# Reshaping a minibinder against a bacterial phosphatase domain

The binder covers one face of a target helix, where glutamates border a patch of leucine, serine and tyrosine, and it reaches onto neighboring loops. This surface belongs to a bacterial phosphotyrosine protein phosphatase I domain-containing protein. Every structure and outcome here is predicted, and none comes from measurement.

Target sequence: MNLLFICSQNKRRSLTAEKIFNGYNGHRAYSAGTESNSRIKVTPGLLKQADIIFCMEKKHVRRIREKYPDIVDGKKLICLNIHDDYEFMDRELQELLESYVYEYIS

Starting minibinder, 84 residues: NMSMQQSRDFFARGRRFVPRFLRKHVRDREQARRFQRQFDEILEQYQQVARRYADDEEEFQRQVQPVLNQLFALLRQMHAPGQQ

Co-folded model of the target and the binder:
């Protein structure tokens, strides 16, 4: 499956998720941010390619539903409720991501 | 499906993660104790499956799946907004 992880800036939370889940059980992970200064910004192409979309917070869910309603409608979308409290590859962040995400990719 | 190795690693991480998460994020101490007991019960079921099917990867994966489903459900409950 193609797994898309979304946070605000794609520098910490969603990039960590991409790094730890890419290749697990043959899945492809990629990540993007909702904000203009993001490392990689969310695009229609990234959303269309995704089989499952993981958003870190409800505000990310709302942003992509508002901007891309036709693409996001009917997509499997999971909100993880992981706040912007972690550095890239933080150990606690990795454990939280694993505790949420493995259910969907095993 | 999780392999025997993946399941072992996941439960090993869970043994460290669950009590730490409950201390940091679950303020209701009675609820935290209930979550810990549920995890301990699930872990024991996993250990029984792992011992019984140690030499049969295919049967292990079939038999461990209900135990993994219980763990996933527990983790979802622990993460729910009303629990933190």
């Amino acid at each position: 499956m193609n797994l898309l992880f979304i946070c605000s800036q794609n520098k910490r939370r969603s990039l960590t998720a991409e790094k730890i889940f890419n290749g697990y059980n043959g899945h492809r992970a990629y990540s993007a941010g909702t904000e203009s200064n993001s490392r990689i910004k969310v695009t229609p192409g990234l959303l269309k390619q995704a089989d499952i979309i993981f958003c870190m917070e409800k505000k990310h869910v709302r942003r992509i539903r508002e901007k891309y309603p036709d693409i996001v409608d009917g997509k499997k979308l999971i909100c993880l409720n992981i706040h912007d409290d972690y550095e890239f590859m933080d150990r606690e962040l990795q454990e939280l991501l694993e505790s949420y995400v493995y259910e969907y990719i095993s | 499906n999780m392999s025997m190795q993946q399941s072992r690693d996941f439960f090993a991480r869970g043994r460290r993660f669950v009590p730490r998460f409950l201390r940091k994020h679950v303020r209701d101490r009675e609820q935290a104790r209930r979550f810990q007991r549920q995890f301990d019960e699930i872990l024991e079921q996993y250990q029984q499956v792992a011992r019984r099917y140690a030499d049969d990867e295919e049967e292990f994966q079939r038999q461990v799946q209900p135990v993994l489903n219980q763990l996933f459900a527990l983790l979802r409950q622990m993460h729910a907004p009303g629990q933190q």

The binder's first helix lays Phe10, Phe17 and Phe21 along the patch, while Arg13, Arg20 and Lys24 pair with target glutamates. Its third helix contributes Phe72, Leu75, Arg76 and His79. All edits are to the binder, and each design builds on the current lead, initially this starting sequence.

## 1. p.Gln6Val + p.Phe10Trp + p.Phe21Thr

These edits leave the binder's predicted hold on the target far looser than the current lead's. The variant cannot be placed reliably. Possible causes include removing the amide that bonds to target Asn25 and the ring that covers target Leu96.

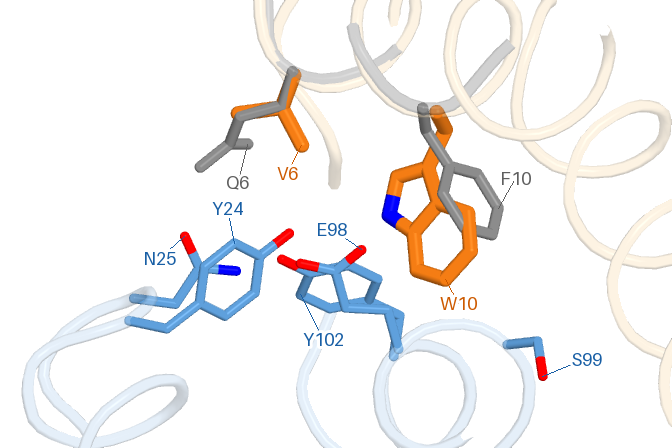
Edits p.Phe10Trp and p.Gln6Val are overlaid on the earlier pose, with old side chains gray, new ones orange, and target residues, including Tyr24, Asn25 and Tyr102, blue. In every panel, a dashed line is a polar contact in that particular model; some don't hold up in repeat predictions, and the text doesn't count them.

## 2. p.Asn1Gly + p.Val18Met + p.His79Arg

The modelled interaction keeps about the strength of the current lead, which stays. Arg79 still lies against target Tyr100, but exchanges histidine's hydrogen bond to target Ser99 for contacts with target Leu80, Asn81 and Tyr104. More contacts need not mean a better design.

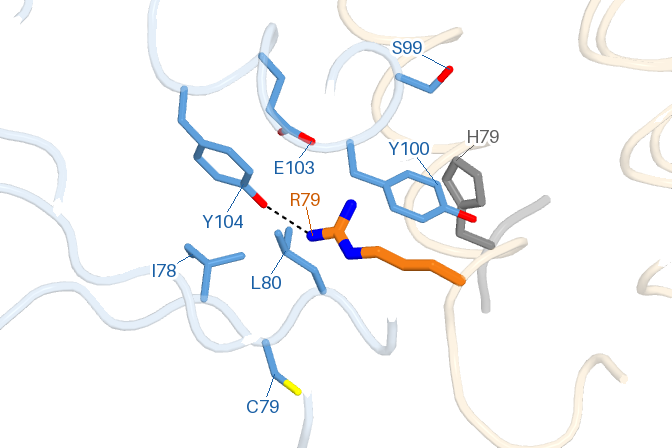
Edit p.His79Arg is shown with target Leu80, Ser99, Tyr100 and Tyr104.

## 3. p.Asn1Gly + p.Phe72Trp + p.His79Asn

This variant looks like a better binder in the prediction and becomes the current lead. Trp72 retains phenylalanine's contacts with target Tyr102 and Glu103, and Gly1 remains peripheral. Asn79 hydrogen-bonds to the backbone of target Leu80 instead of to Ser99, while binder Leu75 gains contact with target Tyr100. The third helix may sit better, though no single edit can be credited.

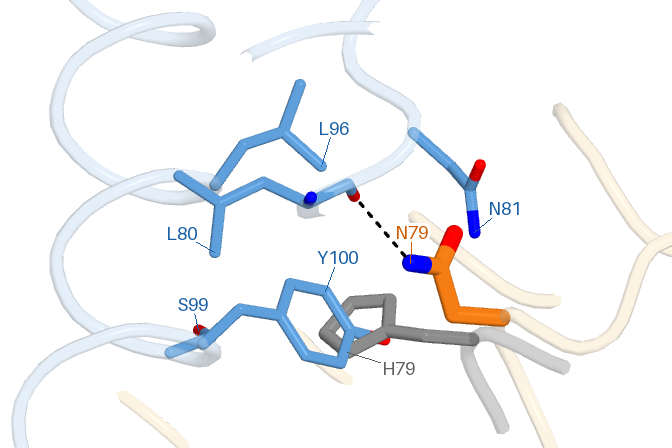
Edit p.His79Asn is shown with target Leu80, Ser99 and Tyr100.

## 4. p.Gly14Met + p.Asn79Arg

This pair makes the predicted hold far tighter, and both edits carry forward. Where Gly14 made no lasting contact, Met14 rests against target Ser99, plausibly filling a gap with its flexible, nonpolar chain. Arg79 stays against target Tyr100 and moves its hydrogen bond from the target backbone at Leu80 to that at Ser99. Either edit, or both, could supply the gain.

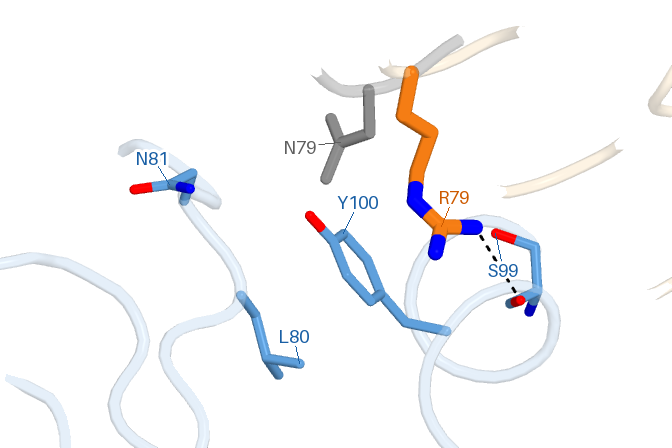
Edit p.Asn79Arg appears beside target Leu80, Asn81, Ser99 and Tyr100.

## 5. p.Val18Met + p.Arg37Gln

The computed interaction loses strength against the current lead. Neither position steadily touches the target before or after, so the contacts do not explain the loss.

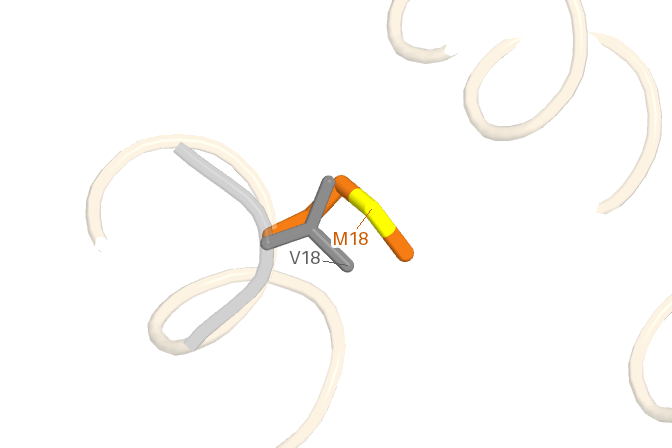
Edit p.Val18Met has no target residue near enough to draw.

## 6. p.Arg13Lys + p.Phe21Asn + p.Leu75Val

The variant is predicted to be a worse binder than the current lead. Lys13 preserves the salt bridge to target Glu98, and Val75 still meets target Ser99. Small, polar Asn21, however, only grazes target Leu96, and binder Arg79 loses its bond to target Ser99. Reduced nonpolar cover over the leucine is a plausible cost.

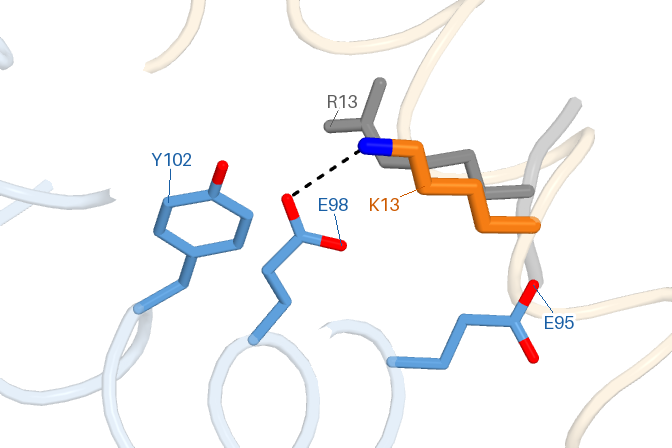
Edit p.Arg13Lys appears with target Glu95, Glu98 and Tyr102.

## 7. p.Gly1Asn + p.Pro19Ser

These edits loosen the predicted hold relative to the current lead. Position 1 keeps its backbone hydrogen bond to target Asn25, although binder Gln6 loses its own bond there. Position 19 makes no lasting contact either way, so any effect of replacing proline is probably indirect, perhaps through helix shape.

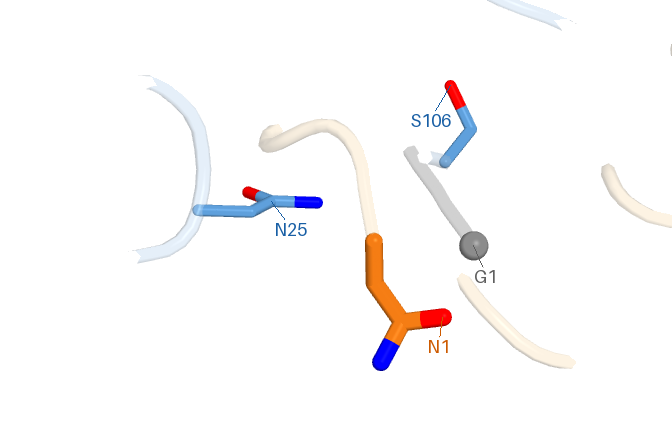
Edit p.Gly1Asn is drawn beside target Asn25 and Ser106.

## 8. p.Phe10Trp + p.Phe21Leu + p.Leu75Thr

The modelled interaction is far weaker than the current lead's. Bulkier Trp10 adds contact with target Ser99, but Leu21 and Thr75 merely brush target Leu96 and Ser99, against which their predecessors sat. The binder shifts, suggesting that enlarging one side chain while shrinking others spoils the fit.

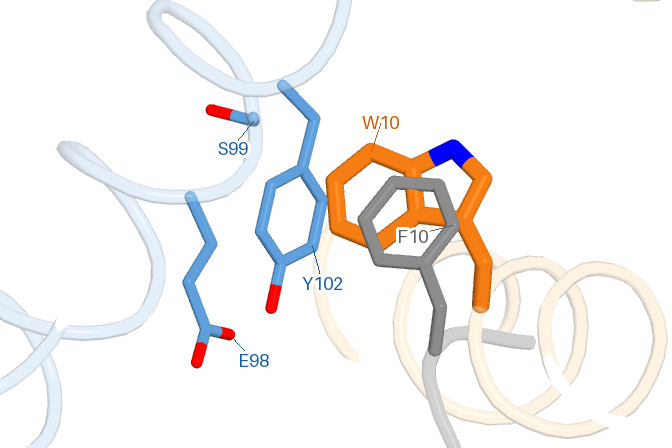
Edit p.Phe10Trp is drawn with target Glu98, Ser99 and Tyr102.

## 9. p.Gly1Asn + p.Lys24Arg + p.Trp72Phe

In the prediction, this variant binds neither better nor worse, and the current lead stays. Each replacement preserves a role: Asn1 bonds through its backbone to target Asn25, Arg24 offers a positive charge to target Glu92, and Phe72 sets a ring against target Tyr102 and Glu103.

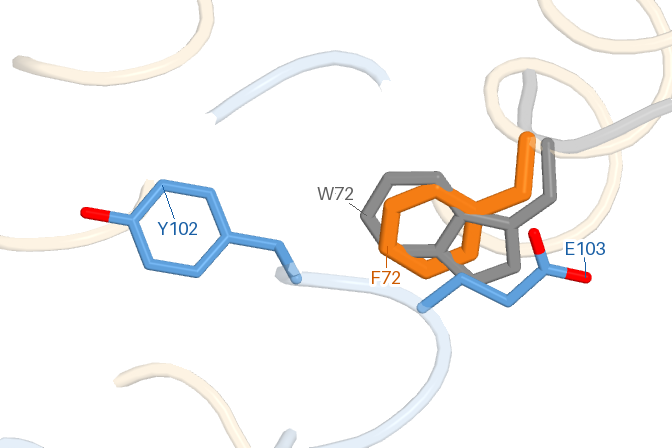
Edit p.Trp72Phe is shown beside target Tyr102 and Glu103.

## 10. p.Met2His + p.Arg79Val

This pair leaves the expected hold far looser than the current lead's. No dependable arrangement emerges, so only the old contacts offer clues. Histidine is more polar than the methionine lying against target Tyr102, and valine's side chain cannot reproduce arginine's hydrogen bond to target Ser99.

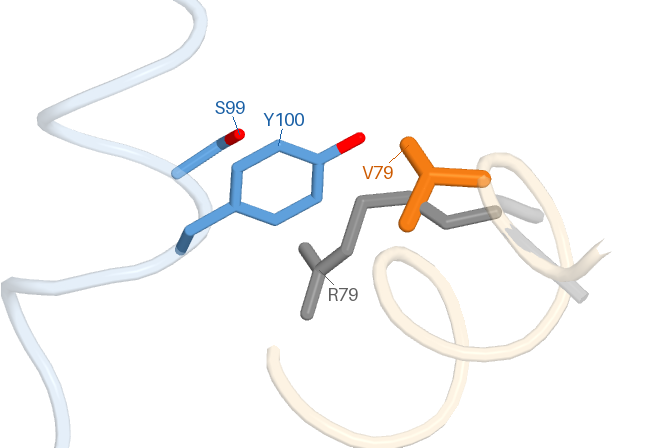
Edit p.Arg79Val is shown with target Ser99 and Tyr100.

## 11. p.Arg20Val + p.Phe21Leu

The predicted interaction loses strength against the current lead. Val20 gives up the salt bridge to target Glu95, and Leu21 scarcely reaches target Leu96. Either loss could matter, and nonpolar character alone seems insufficient to maintain the contact at position 21.

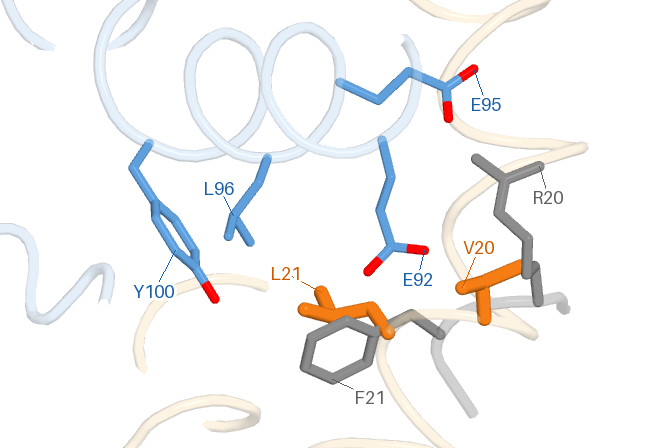
Edits p.Arg20Val and p.Phe21Leu appear with target Glu92, Glu95, Leu96 and Tyr100.

## 12. p.Phe17Trp + p.Leu75Met

As modelled, this is a much worse binder than the current lead. Trp17 meets target Glu95, Leu96 and Ser99 just as phenylalanine does, but Met75 only skims target Ser99, and binder Arg79 loses its bond there. The larger ring may prop its neighbors away from the surface.

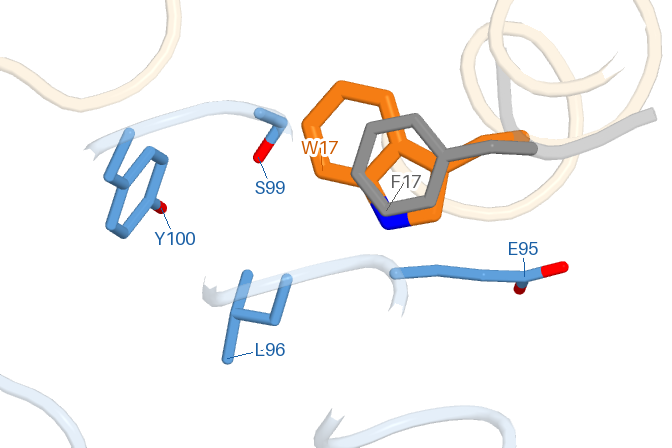
Edit p.Phe17Trp appears with target Glu95, Leu96, Ser99 and Tyr100.

## 13. p.Met2Ile + p.Gln6His + p.Trp72His

These edits make the computed hold far looser than the current lead's. The binder's placement becomes uncertain. In the lead, Met2 and Trp72 both touch target Tyr102, while Gln6 engages target Tyr24 and Asn25, so altering all three may unfasten this end of the interface.

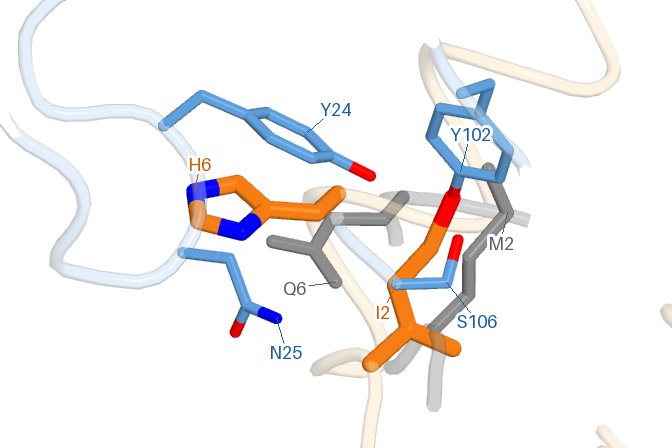
Edits p.Gln6His and p.Met2Ile are drawn with target Tyr24, Asn25, Tyr102 and Ser106.

## 14. p.Phe17Val + p.His25Tyr

The predicted interaction falls far below the current lead's in strength. Val17 retains target Glu95 but loses target Leu96 and Ser99, while position 25 stays marginal. Together with design 12, this suggests that phenylalanine's size suits position 17, although neither design isolates that edit.

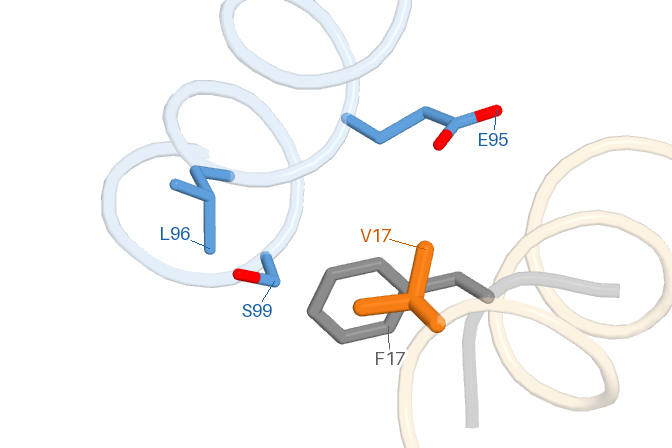
Edit p.Phe17Val is drawn with target Glu95, Leu96 and Ser99.

## 15. p.Gly1Gln + p.Trp72Phe

This variant is expected to bind about as well as the current lead, which is retained. Gln1 adds a backbone hydrogen bond with target Ser106 to no evident benefit. Phe72 again covers target Tyr102 and Glu103, so tryptophan's extra bulk appears dispensable.

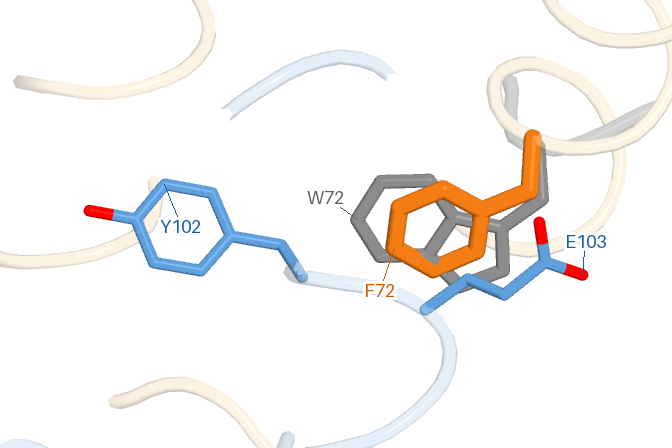
Edit p.Trp72Phe appears next to target Tyr102 and Glu103.

## 16. p.Arg16Gly + p.Gln61Arg + p.Trp72Phe

These edits tighten the predicted hold, and the variant becomes the current lead. Positions 16 and 61 have no persistent target contact, and Phe72 keeps tryptophan's partners. Binder Met2 and Arg76 gain packing against target Ser106 and Glu103, respectively. Since Phe72 also appears in two neutral designs, the other edits may help indirectly, but the contacts do not show how.

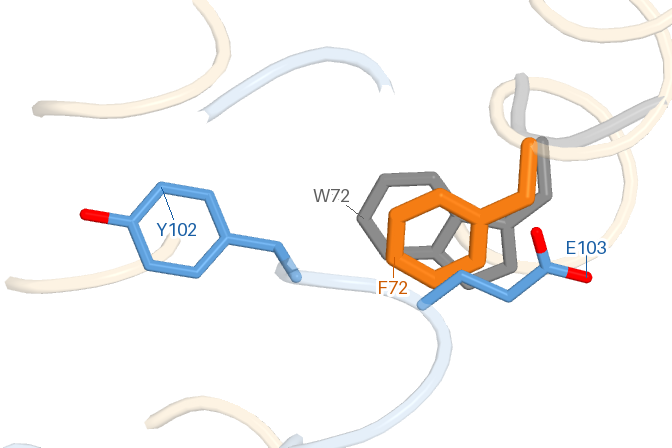
Target Tyr102 and Glu103 are drawn beside edit p.Trp72Phe.

## 17. p.Gln6Val + p.Arg20His + p.Lys24Tyr

The modelled interaction loses a great deal of strength against the current lead. Val6 touches target Tyr24 and Tyr102 but lacks glutamine's hydrogen bond to target Asn25. His20 and Tyr24 forfeit the salt bridges to target Glu95 and Glu92. Largely neutral rings probably suit this acidic stretch less than long, positive side chains do.

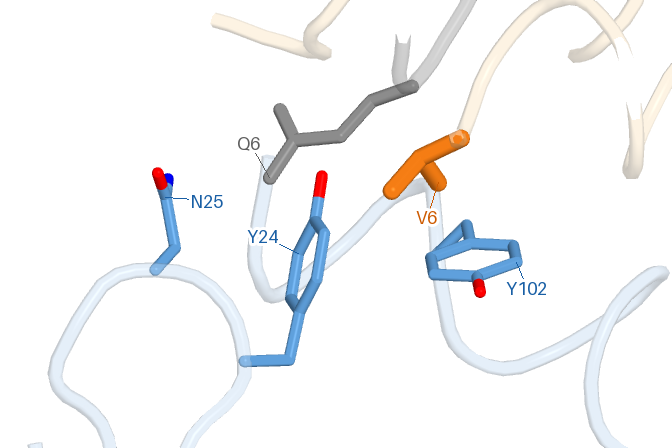
Edit p.Gln6Val is shown with target Tyr24, Asn25 and Tyr102.

## 18. p.Met2Tyr + p.Arg76Asp + p.Arg79Gln

The prediction makes this a far worse binder than the current lead, with no trustworthy bound position. Asp76 puts a negative charge where arginine pairs with target Glu103, so repulsion is plausible. Replacing Met2 and Arg79 may also disturb contacts with target Tyr102, Ser99 and Tyr100.

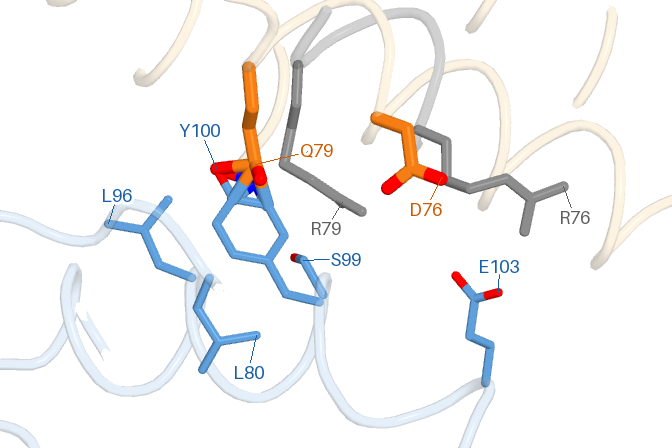
Edits p.Arg79Gln and p.Arg76Asp appear with target Ser99, Tyr100 and Glu103.

## 19. p.Ser3Asn + p.Met14Gln + p.Gly16Arg

These edits leave the predicted hold far looser than the current lead's. Gln14 has roughly methionine's length but is polar and hardly meets target Ser99, to which binder Arg79 also loses its bond. Positions 3 and 16 remain without stable contacts. This supports a nonpolar residue at position 14, though restoring Arg16 may share the blame.

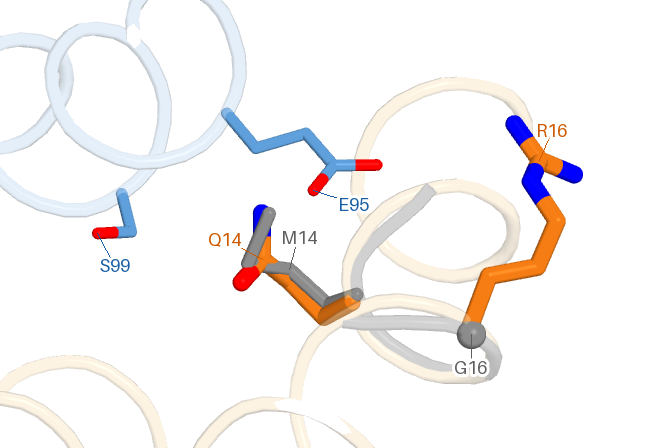
Edits p.Met14Gln and p.Gly16Arg are drawn with target Glu95 and Ser99.

## What this target wants from a binder

Design 16 is the best overall and is predicted to bind far better than the start, with a confidently modelled interface. It carries p.Asn1Gly + p.Gly14Met + p.Arg16Gly + p.Gln61Arg + p.His79Arg, with position 72 back to phenylalanine.

Final sequence: GMSMQQSRDFFARMRGFVPRFLRKHVRDREQARRFQRQFDEILEQYQQVARRYADDEEEFRRQVQPVLNQLFALLRQMRAPGQQ

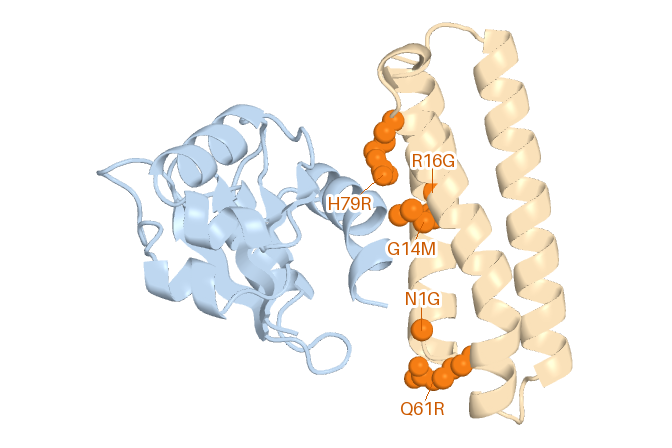
The final complex shows the target in pale blue, the binder in pale orange, and side chains that differ from the start as orange spheres.

The predictions favor a closely fitted nonpolar center: binder Phe17 and Phe21 over target Leu96, Met14 and Leu75 against target Ser99, and Met2, Phe10 and either phenylalanine or tryptophan at position 72 around target Tyr102.

Along the edges, they favor long, positive side chains at binder positions 13, 20, 24 and 76, facing target Glu98, Glu95, Glu92 and Glu103, respectively. Binder Gln6 and Arg79 add hydrogen bonds to target Asn25 and the backbone of target Ser99, while binder position 1 tolerates several residues.

Because the edits come in groups, these preferences are inferences. With that caution, the predictions argue against resizing Phe17, shrinking Phe21, making position 14 polar, and removing or reversing the charges that face the target's glutamates.